The starting design is an 86-residue helical minibinder set against a CinA C-terminal domain-containing protein from Paraburkholderia.

Target sequence: MNISKQIVGYLRSRSLVLASIETCTAGAITGMLADVASVAGCLDVGVVAHTSAALAGLPGAAGSAQPDEPLARALAEALLAQRAGHANVVLASIGWLTPEQERSVSAAHCFAWACLQGDQVVSASETVLFSGRRAEFKRSIARRALLGLPRFVDAFAS

Starting design: QIEKYFKRIDKVMKKAGKVDKKVRKLVKKIKKLLKGLKPKNPQEEQEYQELVDLFILIVFYYFKTGEFNDETVDVLKKMLKKLKKQ

Co-folded model of the target and the binder:
Amino acid sequence: MNISKQIVGYLRSRSLVLASIETCTAGAITGMLADVASVAGCLDVGVVAHTSAALAGLPGAAGSAQPDEPLARALAEALLAQRAGHANVVLASIGWLTPEQERSVSAAHCFAWACLQGDQVVSASETVLFSGRRAEFKRSIARRALLGLPRFVDAFAS
Amino acid sequence: QIEKYFKRIDKVMKKAGKVDKKVRKLVKKIKKLLKGLKPKNPQEEQEYQELVDLFILIVFYYFKTGEFNDETVDVLKKMLKKLKKQ
């Protein structure tokens, strides 16, 4: 099922502009949305950290390269602050694929979402264990990251 | 946790004014199947969570905005078909 049009429609309906940080998905998150005709004004910046050293050097990492939920939240909150006035929702997707593609379980992956609720920064995070082929993992990870946005944002709308 | 989202879904569906009765019935069927589904392993849990999140997206966006079309109906039908296969 293609989710790209639905995610962009959701972002537009909430006046959301997304900035993102990703690692092993190598741009798949922004790439999944970029070809939607109505995406204009919904995307700010996508950051791809290809190595542990690059990840540790990002604002909010404080030298940590351990892909866990505290790091994912810290990265997302830091990017939200850095992009104030340009993006108002952030997604961080951090983790590394194992070198073996045929394994039934490849790696745990950490997500975080951050946005403003009024004057307050709010965030959520989760850890998900992905399994399957390497090429399918990037798509599955990117889909999970994007589908978490409506669930996260609307958790605070009540 | 998931029960919280289903309660909010019910609230949104009650407030939605311009959604076809047939589509409302389709959404109610999908919700019932999602509530009764028990994933048995990590792969099924991933697929289940994707379906729940996609369902939340459809209800919170399309029922709230009234921007409902044949493409959205097709997504709902595919979800129902997938859920019936378990």
């Amino acid at each position: 099922m293609n989710i790209s049009k639905q995610i962009v429609g959701y972002l537009r309906s909430r006046s959301l502009v997304l900035a993102s940080i990703e690692t092993c998905t190598a741009g798949a998150i922004t790439g999944m949305l970029a070809d939607v005709a109505s995406v204009a004004g919904c995307l700010d910046v996508g950051v791809v950290a290809h190595t542990s050293a690059a990840l540790a050097g990002l604002p909010g990492a404080a030298g940590s390269a351990q892909p866990d939920e505290p790091l994912a939240r810290a990265l997302a909150e830091a990017l939200l602050a850095q992009r104030a006035g340009h993006a108002n929702v952030v997604l961080a997707s951090i983790g590394w694929l194992t070198p073996e593609q045929e394994r039934s379980v490849s790696a745990a992956h950490c997500f975080a979402w951050a946005c403003l609720q009024g004057d307050q920064v709010v965030s959520a995070s989760e850890t998900v264990l992905f399994s399957g082929r390497r090429a399918e993992f990037k798509r599955s990870i990117a889909r999970r990251a994007l589908l978490g946005l409506p669930r996260f944002v609307d958790a605070f709308a009540s | 946790q998931i029960e919280k989202y289903f309660k909010r879904i019910d609230k949104v569906m009650k407030k939605a004014g311009k959604v076809d009765k047939k589509v409302r019935k389709l959404v109610k069927k999908i919700k019932k199947l999602l509530k009764g589904l028990k994933p048995k392993n990590p792969q099924e849990e991933q697929e289940y969570q994707e379906l729940v999140d996609l369902f939340i997206l459809i209800v919170f966006y399309y029922f709230k905005t009234g921007e409902f079309n044949d493409e959205t109906v097709d997504v709902l039908k595919k979800m129902l078909k997938k859920l019936k296969k378990q």

Nothing here has been tested at the bench: structures and outcomes alike are computed.

The binder's helix 3 lies across helices near both ends of the target chain. Its Leu54 touches target Met1 and Leu147, its Leu57 nestles among Gln6, Ile7, Tyr10 and Pro150, and its Glu50 and Asp53 form salt bridges with Arg143 and Arg151, respectively. Binder helix 1 reaches target Arg151 and Asp154, while helix 4 meets Met1 and Lys5.

Each candidate makes swaps in the binder and is compared with the parent sequence, the best design so far.

## Candidate 1

Q: What does E50N/L51A/L57K do in helix 3?

A: Predicted binding is greatly reduced, and no reliable pose emerges. Binder Glu50 loses the charge that pairs with target Arg143, and lysine brings a charge to Leu57's largely nonpolar site. Either could hurt, while Leu51 only grazes target Met1 to begin with.

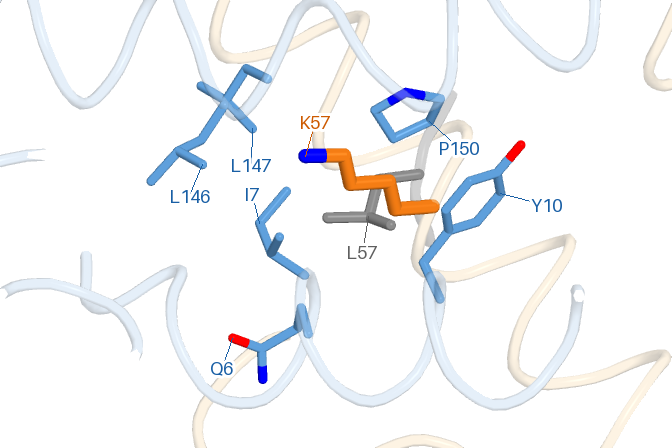
L57K overlaid on the parent's pose near target Gln6, Ile7, Tyr10 and Pro150, with the old side chain gray, the new one orange and target residues blue. These views use one predicted model apiece and draw its polar contacts as dashes; the description keeps to bonds found in a majority of the models.

## Candidate 2

Q: How does E50P/E71R fare?

A: The pair is predicted to be severely damaging, leaving the binder's placement uncertain. Both swaps remove salt-bridging glutamates, partners of target Arg143 and Lys5. Proline also lacks the backbone NH that a helix needs, so it may distort helix 3.

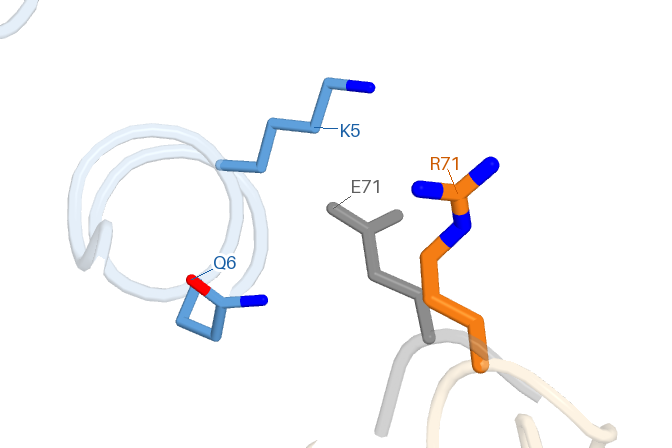
E71R overlaid on the parent's pose beside target Lys5 and Gln6.

## Candidate 3

Q: What follows from the neighboring swaps Q49H/E50N?

A: The modelled interaction gets weaker. Binder His49 keeps glutamine's contact with target Arg144, and Asn50 still touches Leu147, but the bridge to Arg143 disappears. That loss is a plausible cause, even though binder Asp53 picks up a bridge to Arg144.

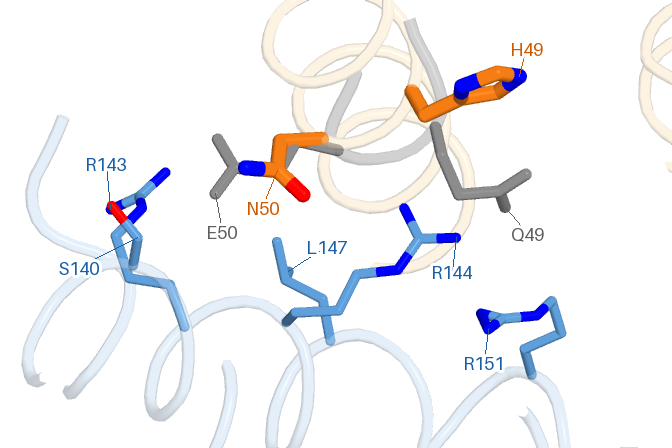
Q49H/E50N with target Arg143, Arg144 and Leu147.

## Candidate 4

Q: What is the effect of Y5L/L54V/E71K, spread over three helices?

A: Predicted binding is essentially unchanged, and the parent sequence stays. Binder Leu5 keeps target Arg151 and adds Ala155, while Val54 preserves the contacts with Met1 and Leu147. Lys71 replaces the bridge to target Lys5 with a nearby like charge, so that bridge may be dispensable, unless another swap compensates.

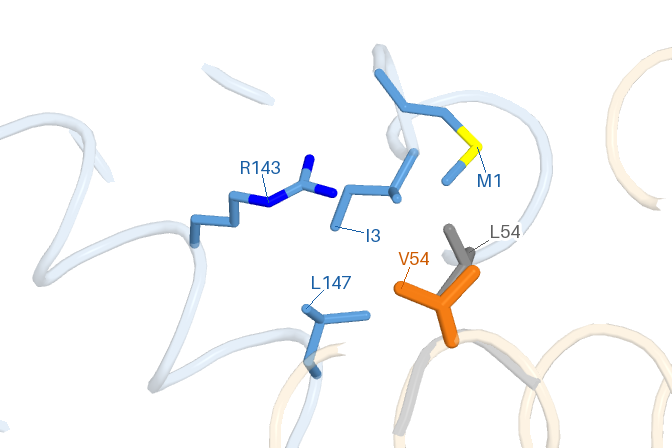
L54V among target Met1, Ile3 and Leu147.

## Candidate 5

Q: How does Y5H/Y62F/K78I compare?

A: This combination is predicted to be harmful. Binder Phe62 and Ile78 retain their predecessors' contacts with target Gln6 and Met1. His5, however, loses tyrosine's hold on Arg151, and binder Arg8 no longer rests against Asp154. Histidine may be too small and polar for this patch.

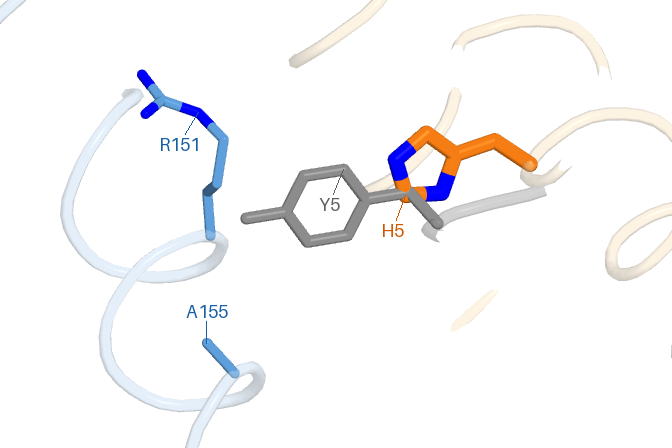
Y5H near target Arg151 and Ala155.

## Candidate 6

Q: What happens with L54Y/L57Q?

A: The modelled interaction gets much weaker, with no dependable pose to inspect. Both binder leucines supply nonpolar contact, one to target Met1 and Leu147, the other around Ile7 and Pro150. A bulkier tyrosine and a polar glutamine together probably spoil that fit.

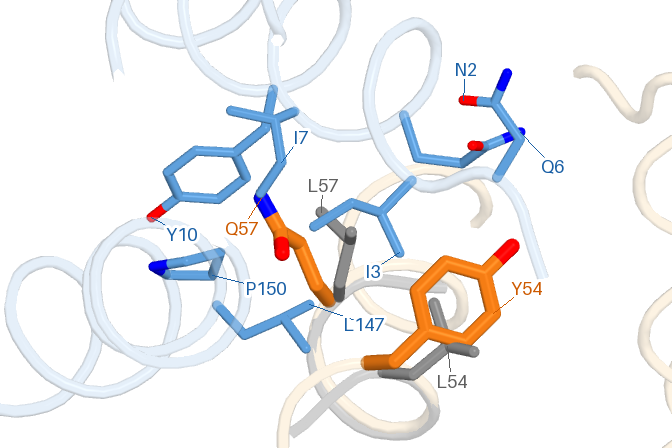
L54Y/L57Q overlaid on the parent's pose near target Ile3, Ile7, Tyr10, Leu147 and Pro150.

## Candidate 7

Q: Where does E50D/M79D lead?

A: Predicted binding is sharply reduced, and the binder has no convincing placement. Its Asp50 keeps the negative charge but may be too short to reach target Arg143. Asp79 puts a charge where methionine lay against target Met1. Their effects cannot be separated.

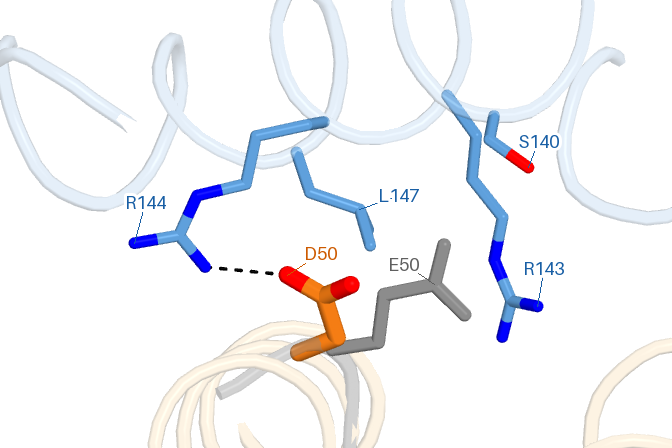
E50D near target Arg143, Arg144 and Leu147.

## Candidate 8

Q: What comes of K14D/P42L, in helices 1 and 3?

A: Predicted binding is improved, and this becomes the parent sequence. Binder Pro42 has no lasting target contact, whereas Leu42 lies against Leu129 and Ser131 on a target strand. Binder Val75 also gains contact with Gln6. Position 14 stays off the interface, so the leucine's added surface is the likelier explanation, though it is not tested alone.

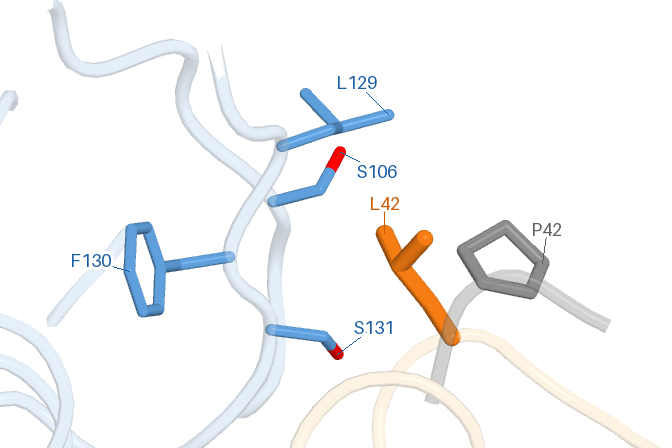
P42L beside target Leu129, Phe130 and Ser131.

## Candidate 9

Q: What does L54Y/Y61D do to the new parent sequence?

A: The swaps are predicted to be damaging. Binder Tyr54 keeps leucine's contacts and adds hydrogen bonds to target Gln6 and the Asn2 backbone, so tyrosine can fit here. Asp61 retains a hydrogen bond to Ser13 but gives up the ring's contact with Tyr10, Ser13 and Arg14. Binder Val75 and Lys78 also lose touch with the target. These losses seem to outweigh the gains.

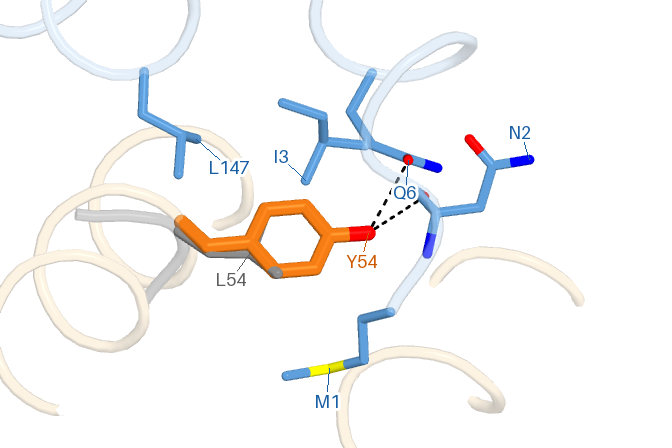
L54Y among target Met1, Asn2, Ile3, Gln6 and Leu147.

## Candidate 10

Q: How does helix 3 take D53Y/I56N?

A: Predicted binding is reduced. Binder Tyr53 still touches target Arg151, but the salt bridge and the Leu147 contact are gone, which probably matters more than the hydrogen bonds gained elsewhere. Position 56 makes no stable target contact either way, though asparagine could weaken the helix.

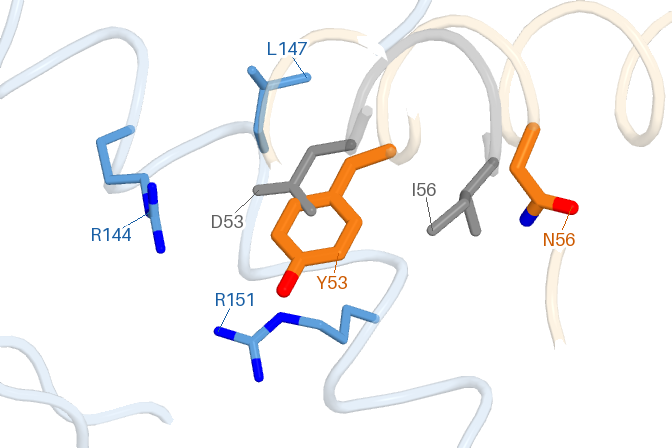
D53Y/I56N near target Arg144, Leu147 and Arg151.

## Candidate 11

Q: What is the result of L57Y/Y61N?

A: It is predicted to be very harmful, and no trustworthy pose remains. Tyrosine may crowd binder Leu57's site between target Gln6, Tyr10 and Pro150, while Asn61 removes the ring that covers Tyr10, Ser13 and Arg14.

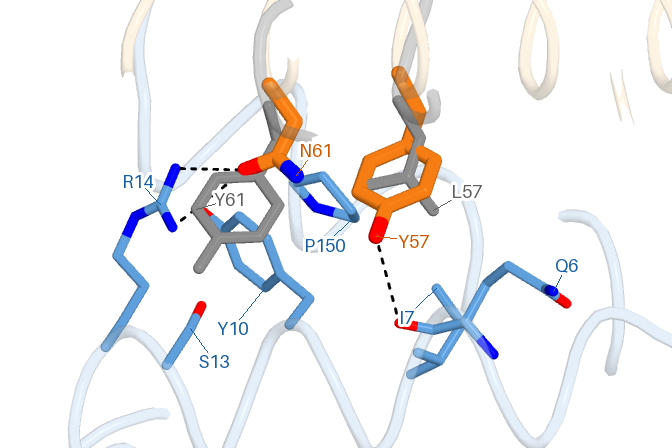
L57Y/Y61N near target Gln6, Tyr10, Ser13, Arg14 and Pro150.

## Candidate 12

Q: What about Q46R/Y62H?

A: The modelled interaction gets weaker. Binder Arg46 touches target Val128 and Phe130 but lacks glutamine's hydrogen bond to the Ser131 backbone. His62 only brushes Gln6, which tyrosine both contacts and hydrogen-bonds through its backbone. New backbone bonds from binder helix 1 apparently do not make up the difference.

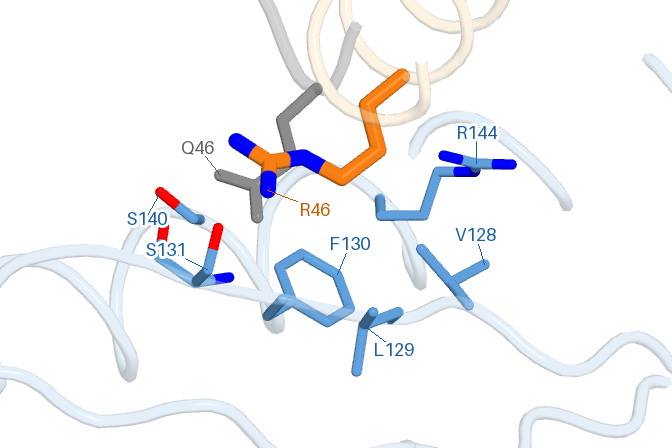
Q46R beside target Val128, Phe130 and Ser131.

## Candidate 13

Q: How does Q49N/L57I turn out?

A: Predicted binding is greatly reduced. Binder Ile57 keeps target Pro150 but loses Gln6 and Tyr10, and the shorter Asn49 scarcely reaches Arg144. Isoleucine matches leucine in size but branches nearer the backbone, suggesting that shape matters at position 57, although Asn49 may share the blame.

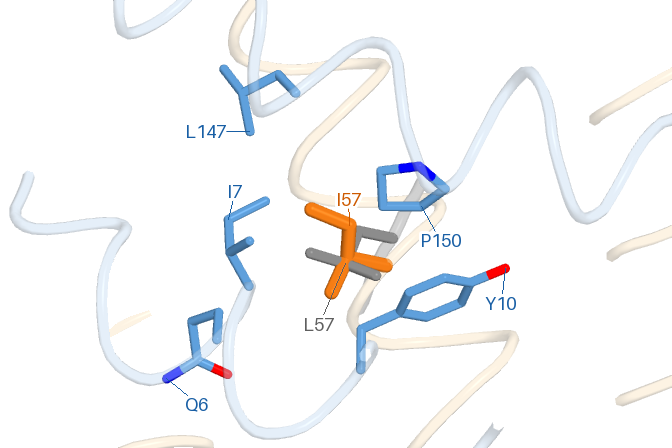
L57I among target Gln6, Ile7, Tyr10 and Pro150.

## Candidate 14

Q: What does Y5W/T72H bring to helices 1 and 4?

A: The pair is predicted to be advantageous and is carried forward. Binder Tyr5 only skims target Arg151 in the parent sequence, while the broader Trp5 spans Arg151, Asp154 and Ala155. His72 turns threonine's faint contact with Gln6 into a hydrogen bond, and binder Lys64 gains one to the Ser158 backbone. Either swap, or both, could be responsible.

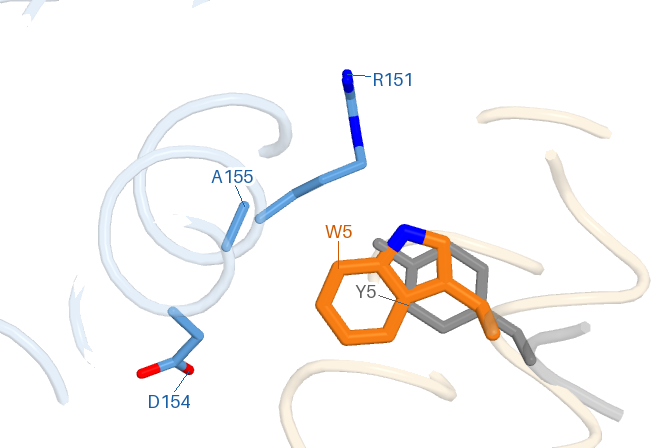
Y5W beside target Arg151, Asp154 and Ala155.

## Candidate 15

Q: What is the outcome of Q43G/E67D/H72F?

A: The modelled interaction gets stronger, making this the parent sequence. Binder Phe72 rests its ring against target Gln6 in place of histidine's hydrogen bond. Gly43 gives up a marginal contact with Ser131, and Asp67, in a loop, loses glutamate's bond to Ser13. Binder Leu54 and Leu57 gain Ile3 and Ile7, while Tyr61 loses Tyr10 and Arg14. Closer nonpolar seating may help, but these mixed changes do not clearly explain the result.

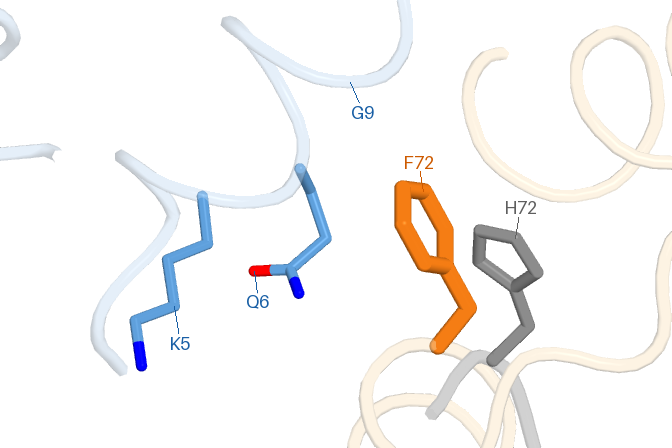
H72F near target Lys5, Gln6 and Gly9.

## Candidate 16

Q: What does R8V/L51W do?

A: Predicted binding is strongly reduced. Binder Arg8 touches target Ala155 and hydrogen-bonds to the backbones of Asp154 and Ala157, and the short, nonpolar valine does none of this. Trp51, like leucine, hardly meets Met1, though its bulk could disturb neighboring residues. Binder Leu54 also loses Ile3, and Glu71 its bridge to Lys5.

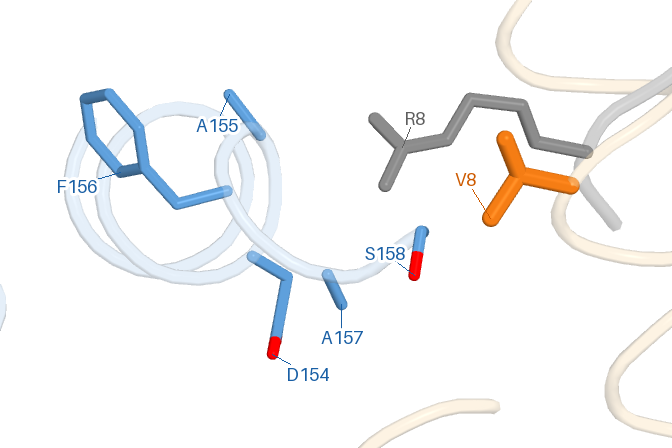
R8V near target Asp154, Ala155 and Ala157.

## What the target wants

Candidate 15 is the best design overall, with a confidently modelled interface and predicted binding far better than at the start. It carries Y5W/K14D/P42L/Q43G/E67D/T72F.

Final design: QIEKWFKRIDKVMDKAGKVDKKVRKLVKKIKKLLKGLKPKNLGEEQEYQELVDLFILIVFYYFKTGDFNDEFVDVLKKMLKKLKKQ

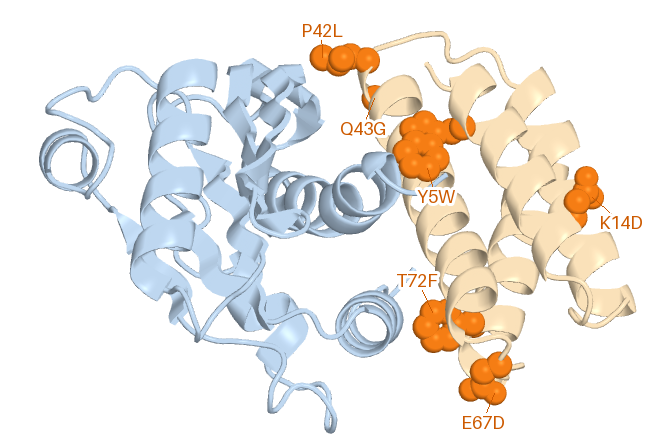
The whole final complex, with the target pale blue, the binder pale orange and side chains that differ from the start as orange spheres.

Because swaps always come in groups, each preference is an inference. The predictions favor a nonpolar center on binder helix 3, above all Leu57 against target Ile7, Tyr10 and Pro150: every candidate replacing it fares far worse. Position 54, over target Met1 and Leu147, is more forgiving, with valine tolerated. Around this center, they favor binder Glu50 and Asp53 to pair with target Arg143 and Arg151, glutamines at 46 and 49 to reach the Ser131 backbone and Arg144, and tyrosines at 61 and 62 along the target's first helix.

At the edges, they favor broad or nonpolar binder side chains: Trp5 over target Arg151 and Ala155, Leu42 against Leu129, and Phe72 against Gln6. Binder Arg8 supplies reach and hydrogen bond donors for the backbone at the target's C-terminal end.

They argue against changing the shape or polarity of binder position 57, shortening or neutralizing Glu50, trading Tyr61 or Arg8 for small residues, and putting proline or an acid at positions 50 and 79, respectively.